Tuning a nanobody against a PTS EIIB domain

The target is a PTS EIIB type-1 domain-containing protein, from a family that helps bacteria phosphorylate incoming sugars.

Target sequence: MASKAEKIVAGLGGLDNIEEVEGCITRLRTEVHDASLVDEAALKAAGAHGVVKMGTAIQVVIGTDADPIAAEIEDMM

Starting nanobody: QVQLVESGGGMVQPGGSLRLSCAASGFPFSLHSMSWVRRAPGKGPEWVSTIYVLFGRTDYADSVKGRFTISRDNAKNTLYLQMNSLKPEDTALYYCAKHERTGGEESYYWGQGTQVTVSS

Folding the sequences together gives this model.
């Protein structure tokens, strides 16, 4: 069974698509290589309340577990 | 250590079919995009197809669309390429490739390849 962090990685296009991730209170602040691989519906299904795309900068609003989830993703990298 | 081992190549006549396999180990396979790349004699590498992490999203080179199907089995860490309606121009060494990005630059890790020869 995939963890919440793993589901978020998949929605961001996989580990090979994530350049950087950082927790910021309720948001994951991410940089990706190819924004077209980012699947907003998959991120919402993983528990995101919102997704903001500004080019390759992707913010994922997930709630107060943003810092531990960012740490989990960093450990996969 | 990342390992990719391709298999399933061989000699077939035009119009024939082959199914290539790639056994992957040493990385979280289900979280990486994977590709097939081929190298025909005397030519540089040519991208064939990519399968992404979610929802069966795939892309194909124009020269193989409708004839080739990329798939993956994440439970078996295996990538596949089903090749139908093979033509002589499909003759090449076929590589399974794992996507990497370093400093924004895309690169691949790949194995030794499996030979496909299409001739009458």
């Amino acid at each position: 069974m995939a963890s919440k962090a793993e589901k978020i990685v998949a929605g961001l296009g996989g580990l090979d698509n994530i350049e950087e991730v950082e927790g910021c209170i309720t948001r994951l602040r991410t940089e990706v290589h190819d924004a077209s691989l980012v699947d907003e519906a998959a991120l919402k299904a993983a528990g995101a309340h919102g997704v903001v795309k500004m080019g390759t900068a992707i913010q994922v609003v997930i709630g107060t577990d943003a810092d531990p989830i960012a740490a989990e993703i960093e450990d996969m990298m | 250590q990342v390992q990719l081992v391709e298999s399933g190549g061989g000699m077939v006549q035009p119009g024939g079919s082959l199914r290539l396999s790639c056994a992957a180990s040493g990385f979280p396979f289900s979280l990486h995009s994977m590709s097939w790349v081929r190298r025909a004699p005397g030519k540089g590498p040519e991208w064939v197809s990519t399968i992404y992490v979610l929802f069966g999203r795939t892309d194909y080179a124009d020269s193989v669309k409708g004839r080739f199907t990329i798939s993956r089995d994440n439970a078996k860490n295996t990538l596949y390429l089903q090749m139908n309606s093979l033509k002589p121009e499909d003759t090449a060494l076929y590589y399974c490739a794992k996507h990497e990005r370093t400093g924004g630059e895309e690169s691949y890790y790949w194995g030794q390849g499996t030979q496909v020869t299409v001739s009458s």

The site takes in the target's helical residues Glu6, Val9, Ala10, Leu15, Asp16, Ser36, Leu37 and Met76, along with Glu19 on a strand and Gly13, Gly14, His33 and Asp39 in loops. Every structure and binding outcome here comes from computation rather than experiment.

Numbering is sequential along each chain, with no antibody scheme. All mutations are in the nanobody's binding loops, CDR1 to CDR3, and each trial is built on and compared with the best design so far.

Problem: The starting nanobody has no reliably modelled position on the target, so its contacts are unknown. What does Arg101Ser do in CDR3?

Solution: It ranks lower and is dropped. A long, positive side chain becomes a small, polar one, but the placement stays uncertain and no contact explains the loss.

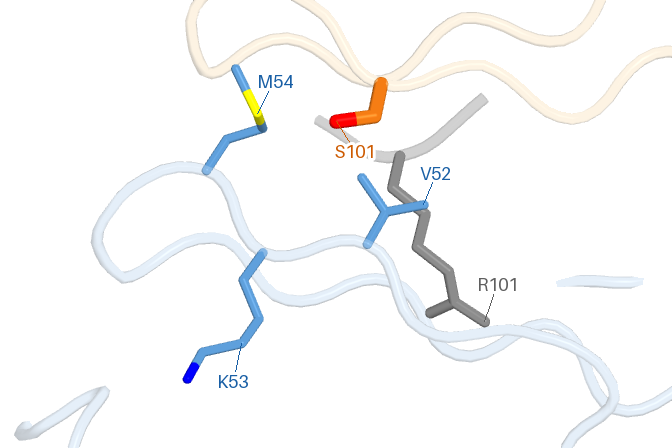
Arg101Ser near target Val52, Lys53 and Met54, with the old binder laid onto the new pose, the old side chain gray, the new one orange and target residues blue. Only one of the repeated predictions is pictured each time, with dashes for its possible hydrogen bonds; a bond that most other predictions lack is treated as absent in the text.

Problem: Ser33 in CDR1 has no assignable partner either. How does the larger ring of Ser33His fare?

Solution: The predicted effect is negative, so serine stays. Neither complex is defined well enough to show why.

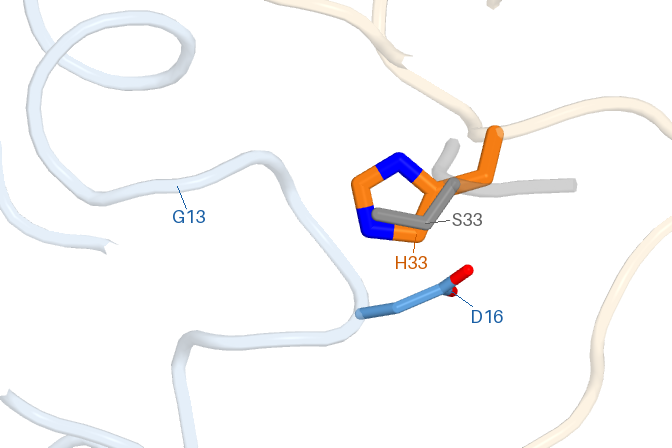
Ser33His with target Gly13 and Asp16.

Problem: Arg57Glu + His99Arg reverses a charge in CDR2 and adds a positive one in CDR3, again where contacts are unknown. What follows?

Solution: The pair is predicted to bind worse and is set aside. The binder remains unplaced, and this trial cannot divide the blame.

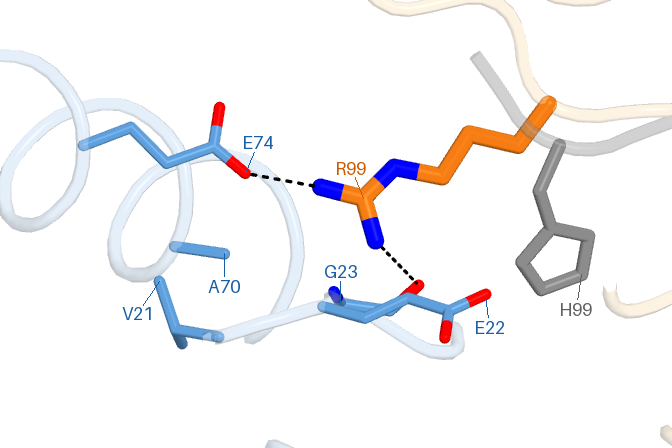
His99Arg near target Val21, Glu22, Gly23, Ala70 and Glu74, with the old binder laid onto the new pose.

Problem: What if Leu54Arg + Phe55Asp puts charges in place of two hydrophobic CDR2 residues with no known partners?

Solution: The modelled interaction gets weaker, and the start remains the best design so far. There is still no dependable structure to supply a reason.

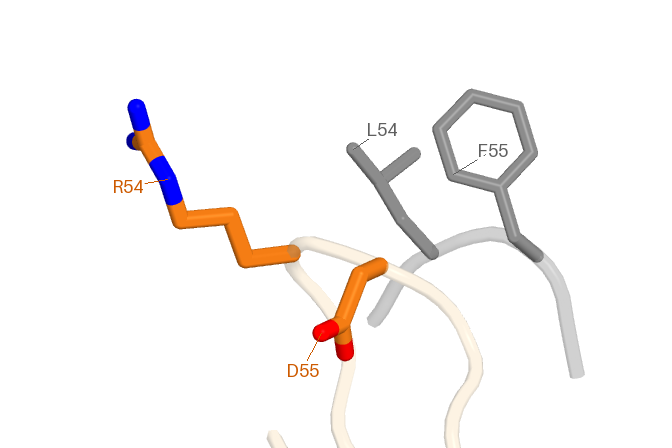
Leu54Arg + Phe55Asp, with the old binder laid onto the new pose and no target residue near enough to draw.

Problem: His32Trp + His99Arg replaces histidines in CDR1 and CDR3, neither with established contacts. How does it compare?

Solution: It ranks higher, and both mutations are carried forward. The binder now has a defined position, with Trp32 against the target's Leu15 and Asp16, and Arg99 just brushing that aspartate. A broad ring beside leucine and a positive charge near an acid are both plausible gains, but neither is tested alone.

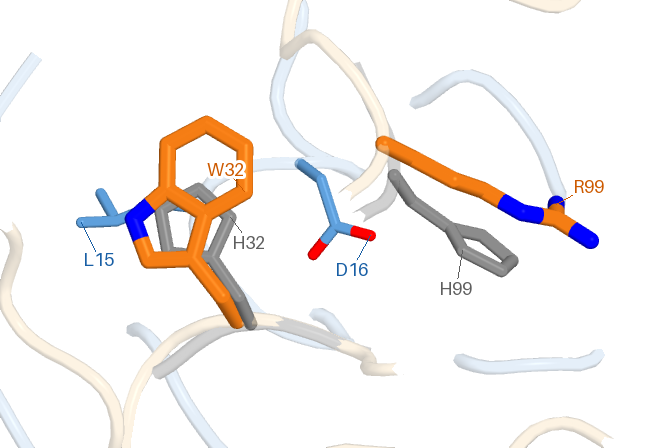
His32Trp + His99Arg with target Leu15 and Asp16.

Problem: Trp32 rests against the target's Leu15 and Asp16. What does the smaller ring of Trp32Tyr do?

Solution: The ranking hardly moves, and tryptophan stays. Tyrosine meets the same residues, suggesting that either ring can cover this patch.

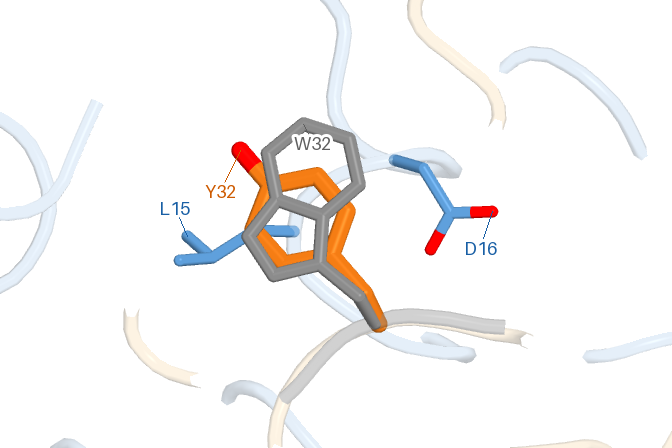
Trp32Tyr with target Leu15 and Asp16.

Problem: In CDR1, Leu31 lies against the target's Val9 and Leu15, and its backbone hydrogen-bonds to that of Leu15. How does Leu31Met fare?

Solution: It is predicted to bind worse and is dropped. Methionine keeps those contacts and also reaches the target's Glu6 and Met76, so the contacts do not explain the result. Its flexible chain may fit less snugly than branched leucine.

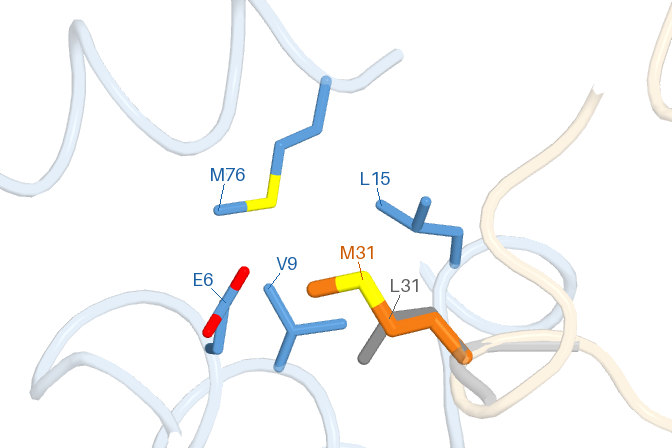
Leu31Met with target Glu6, Val9, Leu15 and Met76.

Problem: What about Leu31Phe, which puts a ring where leucine meets the target's Val9 and Leu15?

Solution: This ranks far lower, and leucine is retained. The binder can no longer be placed reliably, perhaps because the rigid ring is too bulky for a spot where the backbones approach closely.

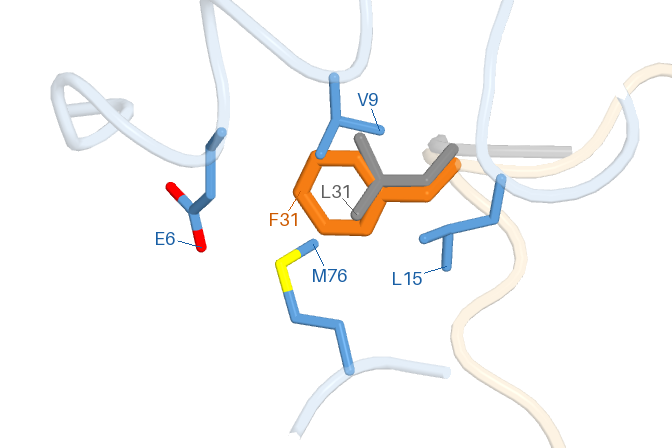
Leu31Phe with target Glu6, Val9, Leu15 and Met76.

Problem: Arg57 in CDR2 hydrogen-bonds to the backbone of the target's Ser36 and leans on neighboring Leu37. What does Arg57Ile change?

Solution: The modelled interaction gets weaker, so arginine stays. Isoleucine makes no consistent contact with the target. It probably lacks the reach, and its side chain cannot donate a hydrogen bond.

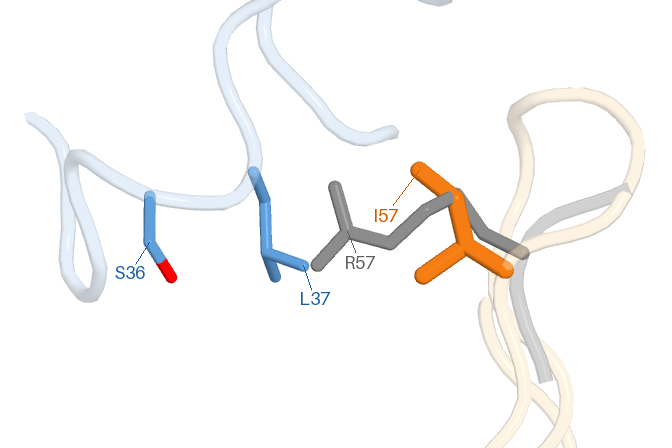
Arg57Ile with target Ser36 and Leu37.

Problem: Tyr52, also in CDR2, sits against the target's Leu37. How does the aliphatic replacement Tyr52Leu compare?

Solution: The predicted effect is strongly negative, and the mutation is rejected. The complex loses its defined arrangement, which suggests that being hydrophobic is not enough here.

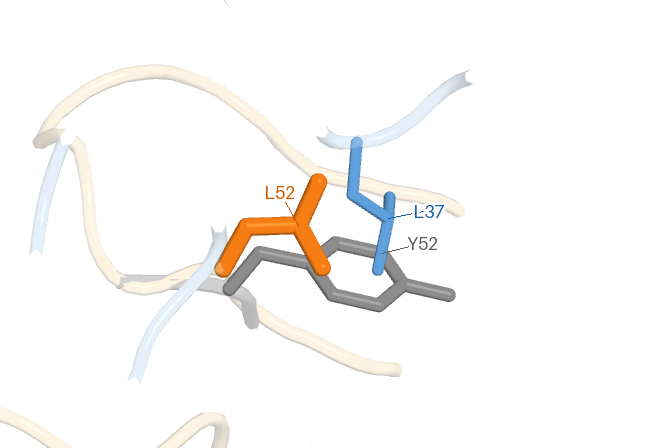
Tyr52Leu with target Leu37.

Problem: Tyr52Trp offers the target's Leu37 a different aromatic partner. What is the result?

Solution: It ranks far lower and is discarded, with no dependable placement. The larger double ring may not fit, or tyrosine's hydroxyl may matter in a way the contacts do not show.

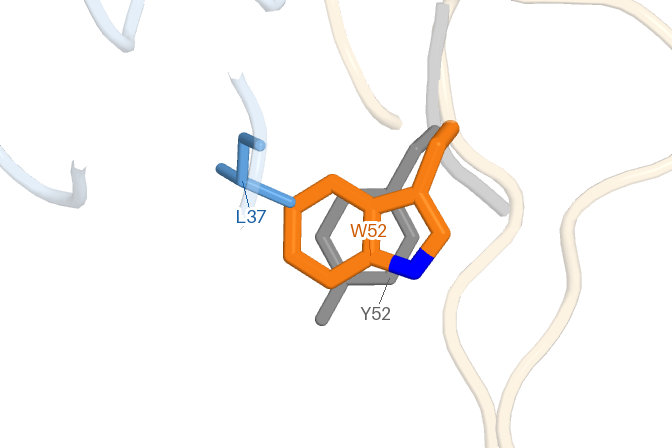
Tyr52Trp with target Leu37.

Problem: Ser33 in CDR1 now hydrogen-bonds to the target's Asp16 through both backbone and side chain. What happens with Ser33Asp?

Solution: The variant is predicted to bind much worse, so serine remains. The binder's position becomes uncertain, likely because a hydrogen-bond donor has given way to a negative charge facing another.

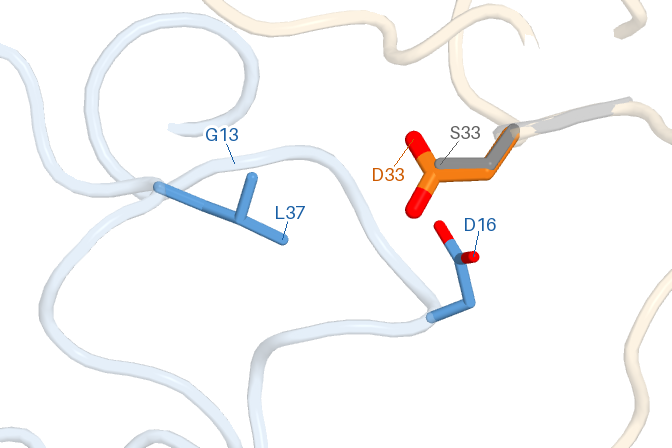
Ser33Asp near target Gly13, Asp16 and Leu37, with the variant laid onto the earlier design's pose.

Problem: What if Tyr52Lys trades the ring touching the target's Leu37 for a flexible, positive chain?

Solution: The modelled interaction gets much weaker, and tyrosine stays. No clear binding arrangement emerges. With leucine and tryptophan also losing heavily, the position appears to depend on tyrosine's particular size and shape.

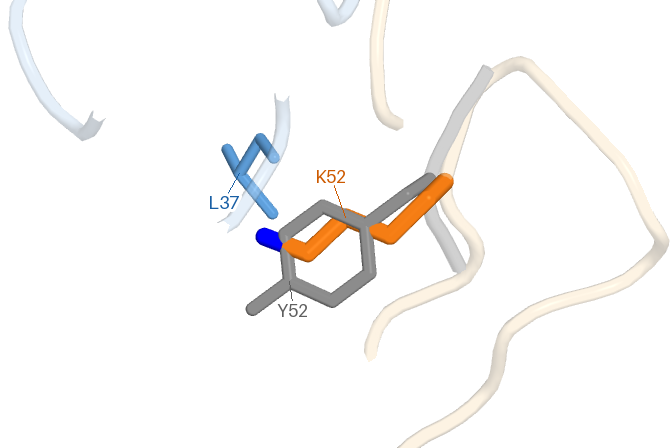
Tyr52Lys with target Leu37.

Problem: Tyr52Leu + Arg99Phe alters both the ring beside the target's Leu37 and the arginine grazing the target's Asp16. How does the combination do?

Solution: It ranks far lower, and neither mutation is kept. The complex is again poorly defined. Tyr52Leu alone already causes a large drop, so little can be inferred about phenylalanine.

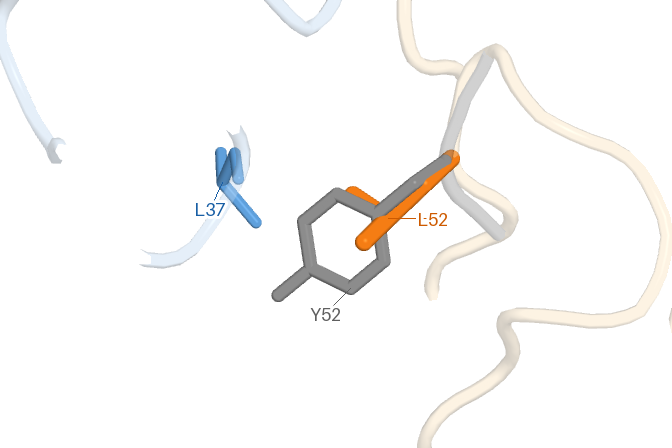
Tyr52Leu, from the paired mutation, with target Leu37.

Problem: Trp32 covers the target's Leu15 and Asp16, while Gly103 in CDR3 only skims the target's His33. What does Trp32His + Gly103Tyr do?

Solution: The predicted effect is roughly neutral, and the best design so far stands. His32 keeps only the leucine contact, and Tyr103 finds no lasting partner. The binder's Arg101 shifts onto the target's His33, giving up contact with target Met77 and a hydrogen bond to the backbone of target Ile18. Tryptophan thus seems dispensable, hinting that Arg99 matters in the earlier gain, though Gly103Tyr clouds the comparison.

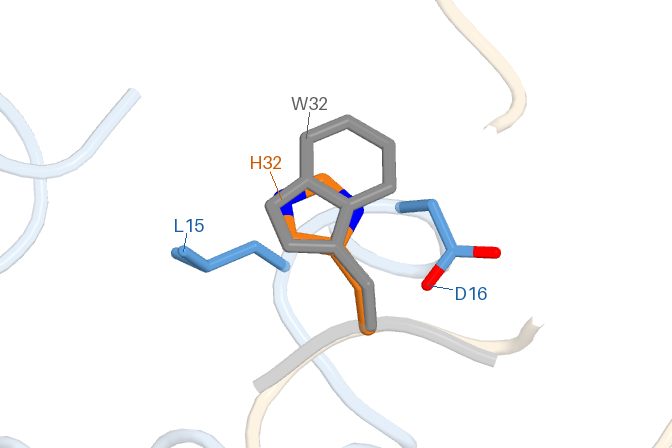
Trp32His with target Leu15 and Asp16.

Problem: Leu54 touches the target's Ala10, Asp39 and Ala42, and Arg57 engages the target's Ser36 and Leu37. What comes of the conservative pair Leu54Ile + Arg57Lys?

Solution: It ranks about the same and is not adopted. Both new side chains settle against the target's Leu37, while the other contacts, including the hydrogen bond, disappear. The new packing may offset those losses, and lysine preserves a long, positive side chain.

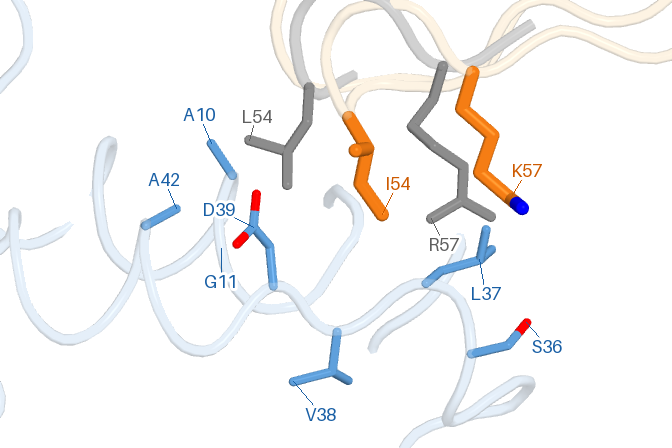
Leu54Ile + Arg57Lys with target Ala10, Gly11, Ser36, Leu37, Val38, Asp39 and Ala42.

Problem: Pro28 in CDR1 makes only glancing contact with the target's Leu15. How does Pro28Leu fare?

Solution: It is predicted to bind better and becomes the best design so far. Leu28 nestles against the target's Leu15 and Met76, a hydrophobic patch that its longer side chain probably covers more fully. CDR3 adjusts too, which may contribute. Arg99 forms a salt bridge with target Asp16, and Arg101 leaves target Ile18 and Met77 for target His33.

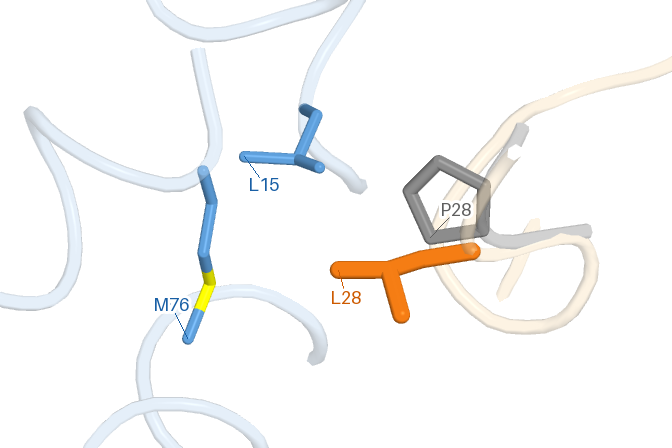
Pro28Leu with target Leu15 and Met76.

Problem: Phe55 in CDR2 scarcely meets the target's Asp39. What is the effect of Phe55Asn?

Solution: The modelled interaction gets stronger, and the mutation is carried forward. Asn55 hydrogen-bonds to that aspartate, and the backbone of the binder's Gly103 gains a hydrogen bond to target Glu19. An amide that can donate to a carboxylate likely suits this spot better than a nonpolar ring.

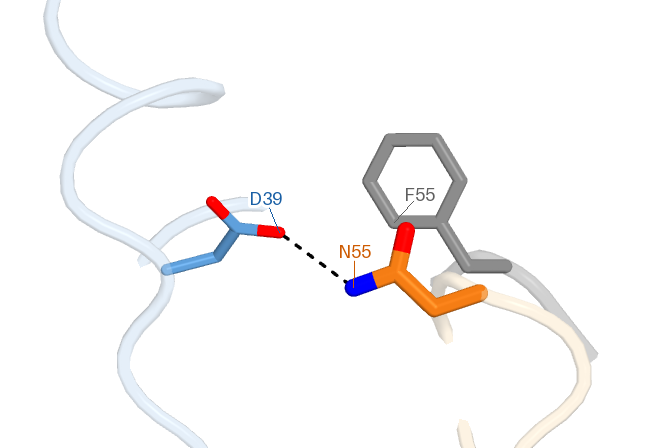
Phe55Asn with target Asp39.

Problem: Arg57 hydrogen-bonds to the target's Ser36 and lies along neighboring Leu37. What does Arg57Glu do by itself?

Solution: It ranks lower, so arginine is kept. Glutamate loses the hydrogen bond and only grazes the leucine. Elsewhere, Asn55 and Gly103 lose their hydrogen bonds to the target, Arg101 trades target His33 for the backbone of target Ile18, and Arg99 gains packing against target Asp16. A shorter, negative side chain probably sits poorly near the target's acidic Asp34 and Asp39, which may also explain the earlier loss with Arg57Glu + His99Arg.

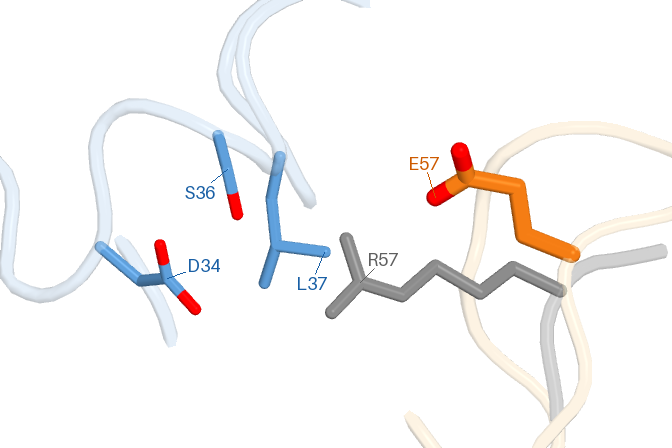
Arg57Glu with target Asp34, Ser36 and Leu37.

The best design overall carries Pro28Leu + His32Trp + Phe55Asn + His99Arg. It ranks far higher than the start, and its interface is predicted with moderate confidence.

Final sequence: QVQLVESGGGMVQPGGSLRLSCAASGFLFSLWSMSWVRRAPGKGPEWVSTIYVLNGRTDYADSVKGRFTISRDNAKNTLYLQMNSLKPEDTALYYCAKRERTGGEESYYWGQGTQVTVSS

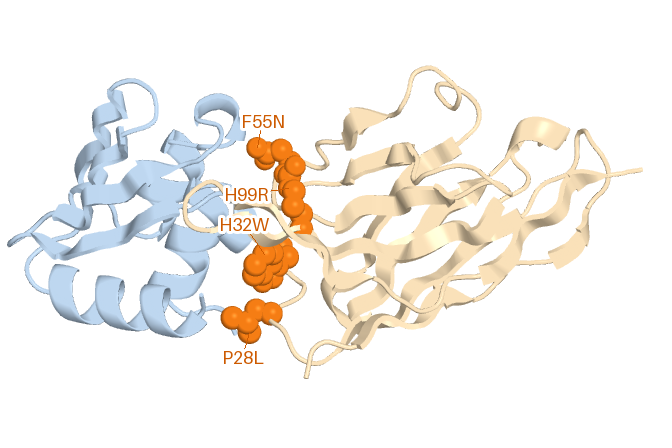
The whole final complex, with the target pale blue, the binder pale orange and side chains that differ from the start as orange spheres.

The predictions favor a binder that surrounds the target's Leu15 with well-fitted hydrophobic groups. On the nanobody, that means leucine at 28, leucine rather than methionine or phenylalanine at 31, and a ring at 32, where tyrosine does about as well as tryptophan. In CDR2, Val53 and Leu54 cover the target's Ala10, and Tyr52 meets the target's Leu37, with every tested replacement of that tyrosine ranking far lower.

Around this packing, the predictions favor hydrogen-bond donors and positive charge: Ser33 and Arg99 for the target's Asp16, Asn55 for its Asp39, and a long, basic residue at binder position 57 for its Ser36 and Leu37. The binder's Arg101 and Gly103 add hydrogen bonds from CDR3. The changes to avoid are acids at binder positions 33 and 57, a short hydrophobic residue at 57, extra bulk at 31 and the loss of Tyr52.